Changing a minibinder along the strand edge of a thioesterase

The surface covered here is the edge of a strand near the N-terminus of a thioesterase family protein from Bacillaceae, along with a neighboring helix and nearby loops. A 93-residue minibinder lays its first strand against that edge, antiparallel, while its sixth strand adds side-chain contacts.

The target: MNSVEMRKIYMDFHFVVDFDDVDYARVVYFGRYYTYAEKAEAHMLRQFGLSNKILCEEYNIGTPIVFSQCHYYQPARLEDQLVVKIQLHDLSEKGFSIHFEIYKEGNDSKLVSGKTDHRFININNFKSTRIPEDLYTKFSQIQKEVNNQW

The starting binder: SFYRMVVDVRLSQDDDGNYVGDVTVDLRRYDEDGDEAPDNPPPVTITVSFTVDADGNLVATFSITDRRGDVWFIRVTIDEDLDMTLNVRRRRN

Modelled complex:
């Protein structure tokens, strides 16, 4: 008798489009989608004991965006219920990429896909840096756990 | 809200060669401060039968209802290398 055990972690950020997110036509301002992706990333990190605060205060590391792009398929509107799905790609000692897709919940309507490329920097001198091994191991664990949900 | 779902599958074959799995789903909701919501249910375990799709993958689809009344539709896909992929969708009550 043989059996195989498998585990998969799913982590998505769910929210409702708020009044502050929309323009006069009640359509989400295009730059807000990057904010949604960054919020989803922050919540992902927190689930693994990391945060932008911890990176800054305990490691002296920042992760500024050095490249971003989005493809817009359909607008989101006030009170729409949305979900952000993210993956972590291209992890190295010097940086990583966040790939994201944003959906309207319930009917699987894809609204946005995109990515942000991040570099690790030392926050005191603003120069590129290589992250320590323990931090790299944490990011590698996140990548493994999160990417295996797609 | 932030959600974390851990899906554990114990996959086996029956005497006829059909794939059967015990699937445990642990769904937890977190607030914006990162605190776990007080109403998170205990993990749920169900036994599911897997079918083979056109690409030769094992697929099972099922749903769970959380304490807020929202329904979570979960599709589990297992490829020939035994790598698991989830497709998860929530429908609010």
């Amino acid at each position: 008798m043989n059996s195989v055990e498998m585990r998969k972690i799913y982590m998505d950020f769910h929210f409702v489009v708020d009044f502050d997110d929309v323009d006069y036509a009640r359509v989400v301002y295009f730059g807000r989608y990057y904010t949604y992706a960054e919020k989803a990333e922050a919540h992902m990190l927190r689930q693994f004991g990391l945060s932008n605060k911890i990176l800054c205060e305990e490691y002296n590391i920042g992760t500024p965006i050095v490249f971003s792009q989005c493809h817009y398929y359909q607008p989101a509107r006030l009170e729409d219920q949305l979900v952000v799905k993210i993956q972590l790609h291209d992890l190295s000692e010097k940086g990583f990429s966040i790939h994201f897709e944003i959906y309207k919940e319930g009917n699987d309507s894809k609204l946005v896909s995109g990515k942000t490329d991040h570099r690790f920097i030392n926050i005191n001198n603003f120069k590129s840096t290589r992250i320590p091994e323990d931090l790299y191991t944490k990011f590698s664990q996140i990548q493994k756990e999160v990417n295996n949900q797609w | 809200s932030f959600y974390r779902m851990v899906v554990d599958v114990r996959l086996s074959q029956d005497d006829d060669g059909n794939y059967v799995g015990d699937v445990t789903v642990d769904l937890r909701r977190y607030d914006e401060d990162g605190d776990e919501a007080p109403d998170n249910p205990p993990p749920v375990t169900i036994t599911v039968s897997f079918t083979v799709d056109a690409d030769g993958n094992l697929v099972a689809t099922f749903s769970i209802t959380d304490r807020r009344g929202d329904v979570w539709f979960i599709r589990v896909t297992i490829d020939e290398d035994l790598d698991m992929t989830l497709n998860v969708r929530r429908r609010r009550n």

All structures and effects on binding are computed, and none has been tested by experiment. Each trial changes the best design so far, called the baseline. Residues belong to the binder unless marked as the target's.

The first trial makes M5Y and P41M. M5 pairs its backbone with target Y10 and rests against it, while P41 sits in a loop with no lasting target contact. Predicted affinity rises sharply, and this becomes the baseline. Y5 keeps those contacts and adds packing and a hydrogen bond with target D12, while M41 stays off the interface. The hydroxyl could help, but so could a more accommodating loop.

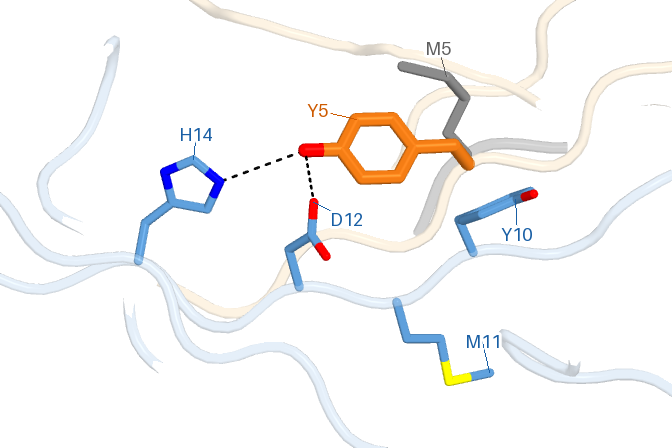
M5Y beside target Y10, M11, D12 and H14, with the old side chain gray, the new one orange and target residues blue. Here and below, any dashes link polar atoms that lie close in one sampled model; the text counts only contacts that most of the models share.

Next come V9Y and D14I. V9 forms a backbone hydrogen bond with target M6, and D14 has no steady partner. The pair is strongly disfavored by the calculation. Y9 packs against target V4 and M6, and I14 grazes target M1, but L11 and I78 lose their hold on target M6. The ring may displace neighbors that already fit.

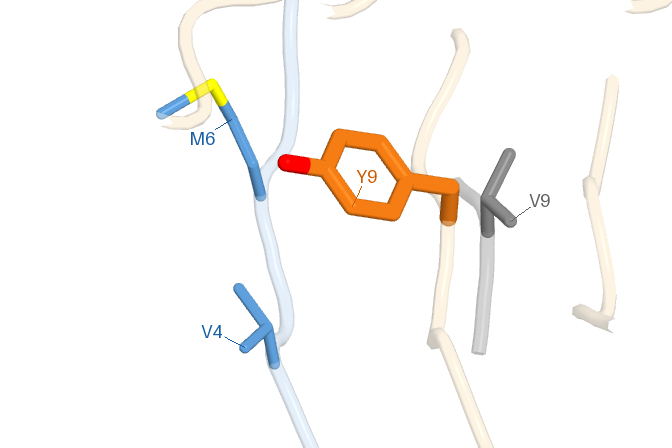
V9Y with target V4 and M6.

S1E and T45S alter the strand's first residue, backbone-bonded to target H14, and a third-strand residue away from the interface. Predicted affinity holds level, so the baseline stays. E1 keeps the bond, which needs no particular side chain, and S45 remains out of contact.

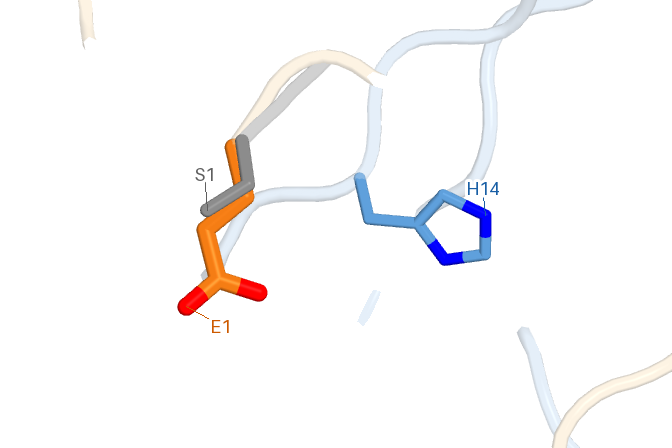
S1E next to target H14.

In the trial of D31E and R92Q, the old aspartate only brushes target H43 and the arginine hydrogen-bonds to target Q81. The calculation has no real preference. E31 makes no lasting contact, while Q92 bonds to target Q81 and E105, suggesting that a neutral polar group can serve here.

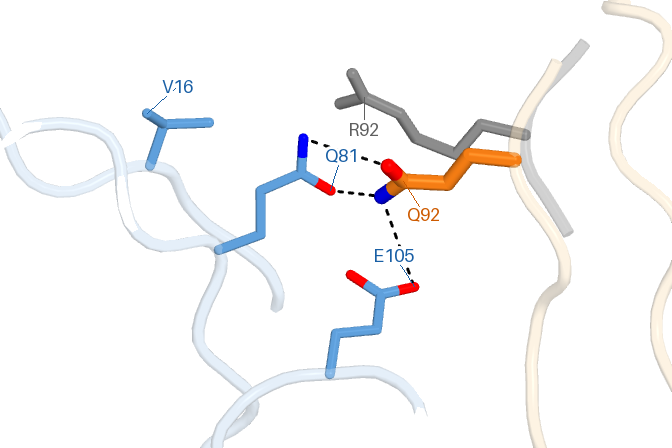
R92Q among target V16, Q81 and E105.

R4S and Y30Q replace two residues that hydrogen-bond to Q47 on the target's helix. R4 also lies against target M11, and Y30 against Q47 itself. Together they are predicted to weaken binding greatly. S4 hardly reaches the target, and Q30 bonds to target H43 instead. Losing both links to target Q47, and the packing with them, is a plausible cause.

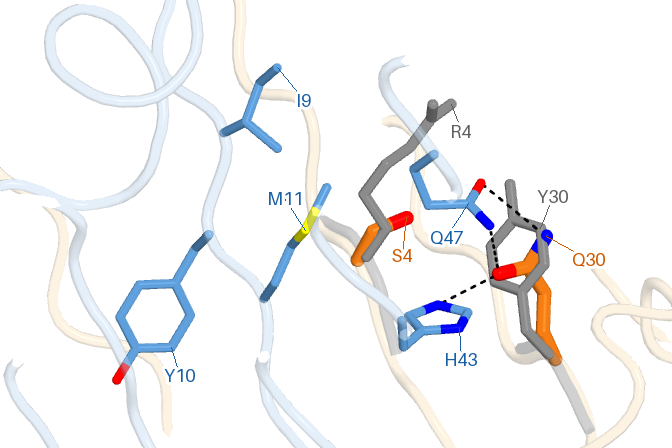
R4S and Y30Q with target I9, Y10, M11, H43 and Q47.

F2S and Y5H follow. F2 nestles among target M11, F13, H43, M44 and Q47, while Y5 touches target Y10 and D12. By the score, the variant is about even with the baseline and is not kept. Of those partners, S2 retains only target H43, and H5 only target Y10. Fresh contacts from Y3 and Y30 may compensate, or the lost ones may matter little.

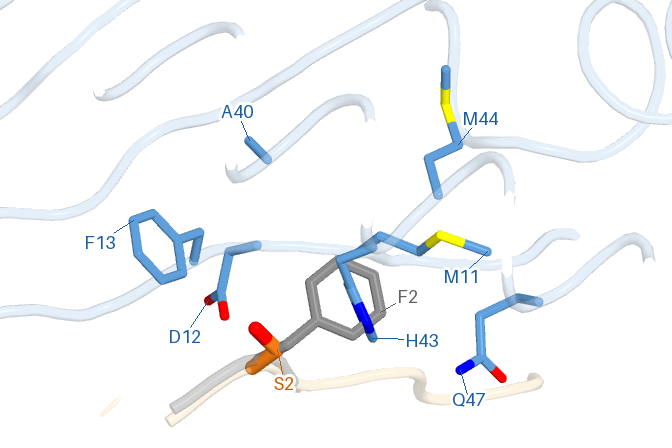
F2S amid target M11, F13, H43, M44 and Q47.

D14N and D31T remove two negative charges, one without a steady target partner and one skimming target H43. Predicted binding is essentially unchanged. Neither new residue engages the target, which may explain the indifference.

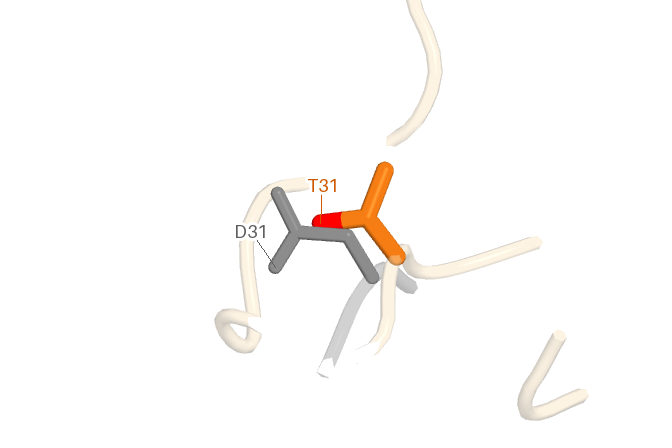
D31T, with no target residue near enough to draw.

Y5M restores the original methionine in place of the tyrosine touching target Y10 and D12, and V52I enlarges a third-strand residue off the interface. This combination is superior by the score and becomes the baseline. M5 keeps its contacts with target Y10 but gives up those with target D12, so that hydrogen bond looks dispensable. I52 makes no lasting target contact, though it might improve the binder's own packing. Elsewhere, V88 regains a backbone hydrogen bond to target K85.

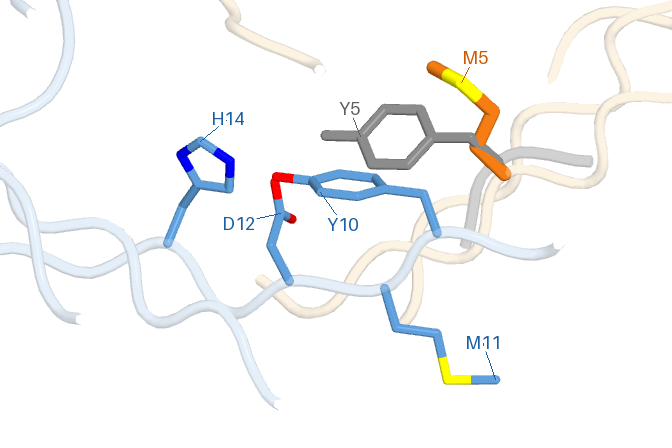
Y5M beside target Y10, M11, D12 and H14.

M84E and T85M move to the sixth strand, where M84 lies across target M6, R7 and K8, and T85 packs and hydrogen-bonds with target Q149. The pair is computed to be highly unfavorable. The model cannot place the binder reliably, so new contacts are unknown. A charge against greasy target M6 could be costly, as could losing the threonine's hydroxyl.

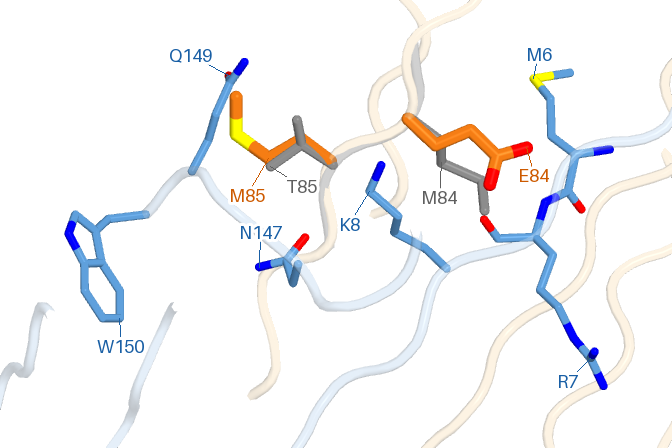
M84E and T85M laid onto the earlier design's pose, near target M6, R7, K8 and Q149.

T85D and L86F change that same threonine and the adjacent leucine, which packs against target K8 and bonds through its backbone to target N147. Predicted affinity falls steeply. D85 barely reaches target N147 and Q149. F86 spreads over target K8, I9 and Y10, but the backbone bonds from position 86 to target N147 and from V88 to target K85 disappear. The ring may push the strand out of position.

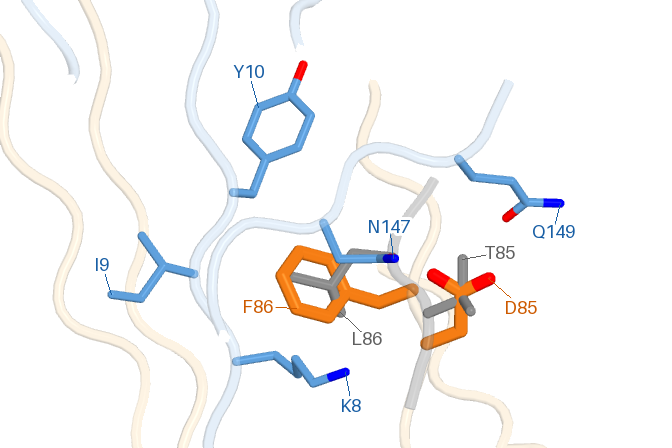
L86F and T85D with target K8, I9, Y10, N147 and Q149.

S1E returns alongside Y30F. S1 still pairs with target H14, and Y30 now rests on target H43 and Q47, hydrogen-bonding to the latter. The computed effect is negligible, and the baseline stands. E1 preserves the pairing, and F30 still packs against target Q47. The tyrosine's hydroxyl appears optional while the ring and R4 remain.

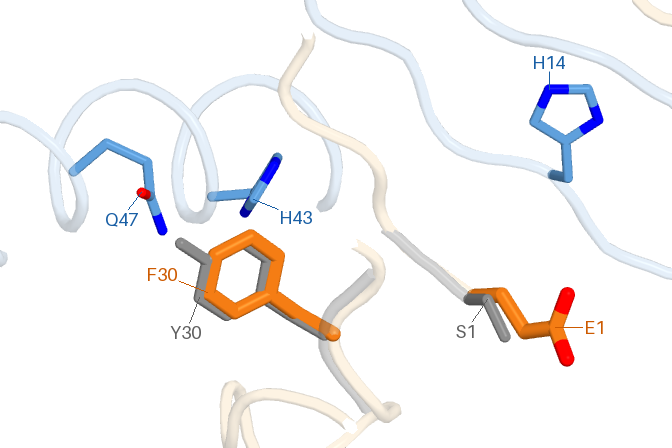
S1E and Y30F with target H14, H43 and Q47.

L86Y and R90H replace the leucine touching target K8 and N147 and an arginine that bonds to target H14 and forms a salt bridge with target E105. The result is far inferior by the score. Y86 hydrogen-bonds to the backbone of target K8, I9 and Y10, while H90 only leans on target H14. The same two backbone bonds vanish as with F86, again hinting that a ring is too bulky.

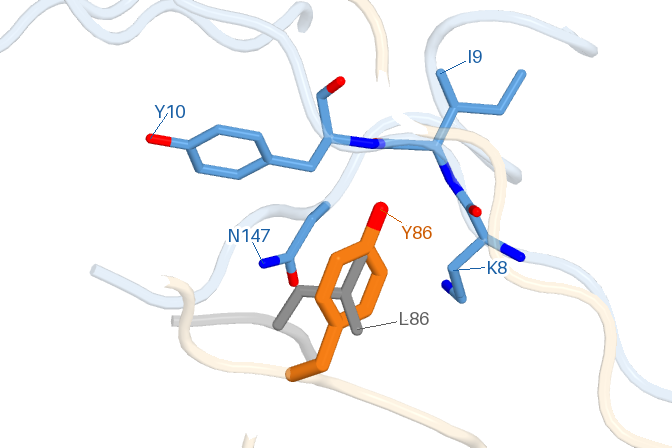
L86Y against target K8, I9, Y10 and N147.

S1Q and V7Q put glutamine at positions whose backbones pair with target H14 and K8, respectively. The calculation disfavors them heavily. Q7 stays paired, but Q1 loses its bond, and Y30 lets go of target Q47. Valine suits strands better than glutamine does, which may contribute, although the changes cannot be separated.

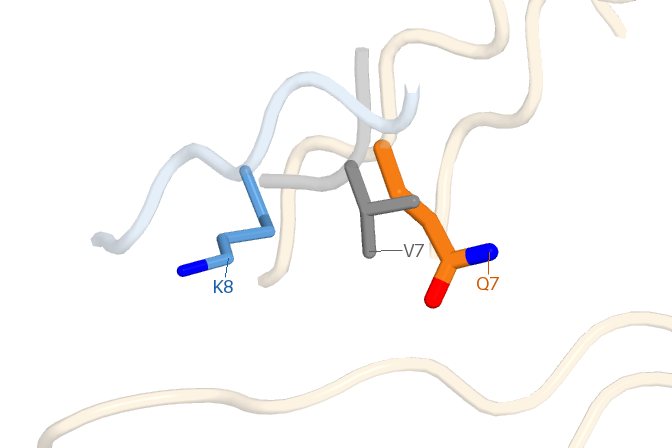
V7Q beside target K8.

L86I and R90A revisit the leucine at target K8 and N147 and the arginine at target H14 and E105. Predicted affinity barely moves, and neither is adopted. I86 keeps the backbone bond and also packs against target Y10, fitting an apparent preference for aliphatic side chains. A90 loses nearly all contact, but R92 reaches target D12 and H14, perhaps compensating.

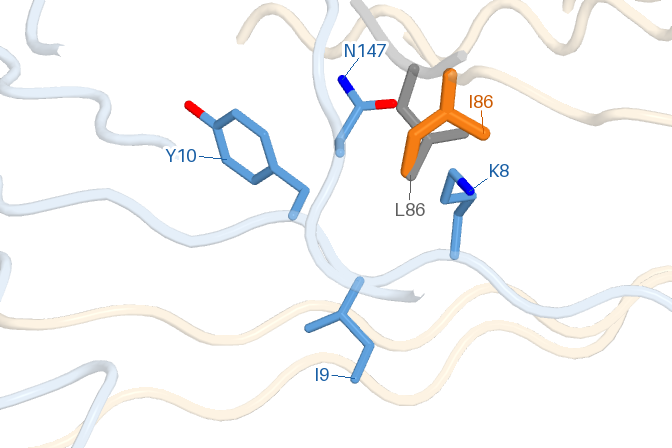
L86I among target K8, I9, Y10 and N147.

M5F and V7L alter residues paired with target Y10 and K8, respectively. They are predicted to weaken binding, though less drastically than the glutamines. Both pairings survive, but D8 loses its salt bridge with target R7, and L86 shifts its backbone bond from target N147 to Q149. Since position 5 has accepted rings before, the loss of V7 is a reasonable, unproven suspect.

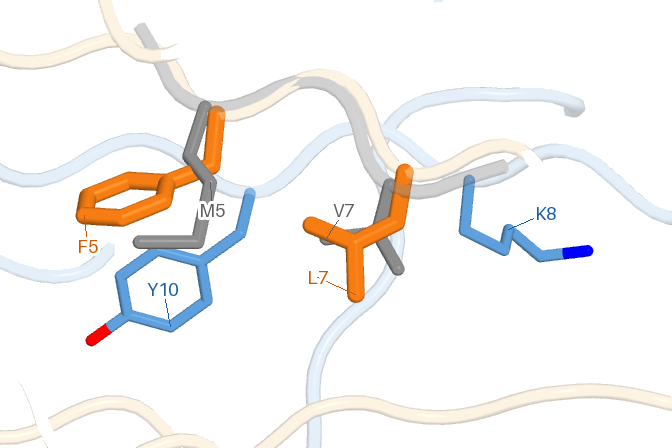
M5F and V7L with target K8 and Y10.

S12D and R90Q replace the serine resting on target S3 and the arginine engaging target H14 and E105. The variant is computed to be very unfavorable. The binder shifts on the target, and neither new residue finds a steady partner. Because alanine was tolerated at position 90, suspicion leans toward the new charge at 12, which sits near acidic target E5.

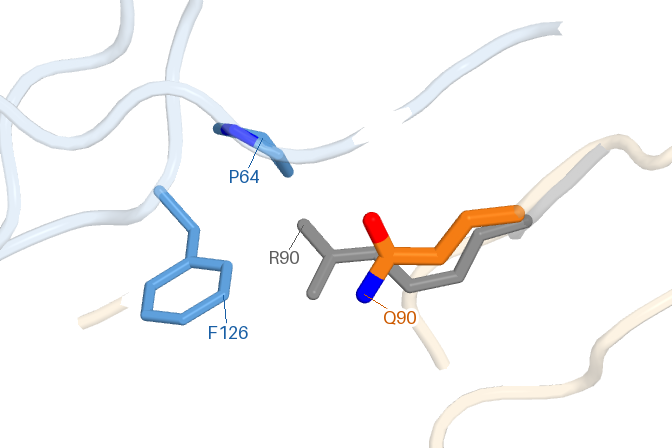
R90Q near target P64 and F126, with the old binder laid onto the new pose.

The best design overall comes from the eighth trial: SFYRMVVDVRLSQDDDGNYVGDVTVDLRRYDEDGDEAPDNMPPVTITVSFTIDADGNLVATFSITDRRGDVWFIRVTIDEDLDMTLNVRRRRN

It is far superior to the start by the score, and its interface is modeled with confidence. With M5 restored, only P41M and V52I remain. Neither steadily touches the target, so contacts do not directly explain the gain, which may come through the binder's own fold.

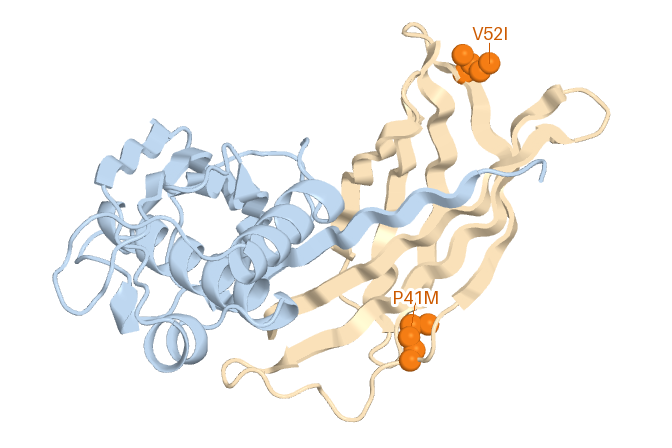
The final complex, target pale blue and binder pale orange, with side chains that differ from the start as orange spheres.

For this target, the predictions favor an unbroken backbone pairing between the binder's odd positions 1 through 11 and target H14 through V4. They favor compact valines at 7 and 9, with nonpolar L11, I78 and M84 covering target M6. Toward the helix, they favor long, polar R4 and an aromatic at 30. On the sixth strand, they prefer threonine at 85 and leucine or isoleucine at 86. Positions 2, 31 and 92 look permissive, and 90 can do without arginine.

Every trial changed two residues, so the warnings are provisional. The calculations argue against rings at 9 or 86, acids at 12, 84 or 85, and giving up both links to target Q47. They also caution against an added contact that costs the neighbors theirs.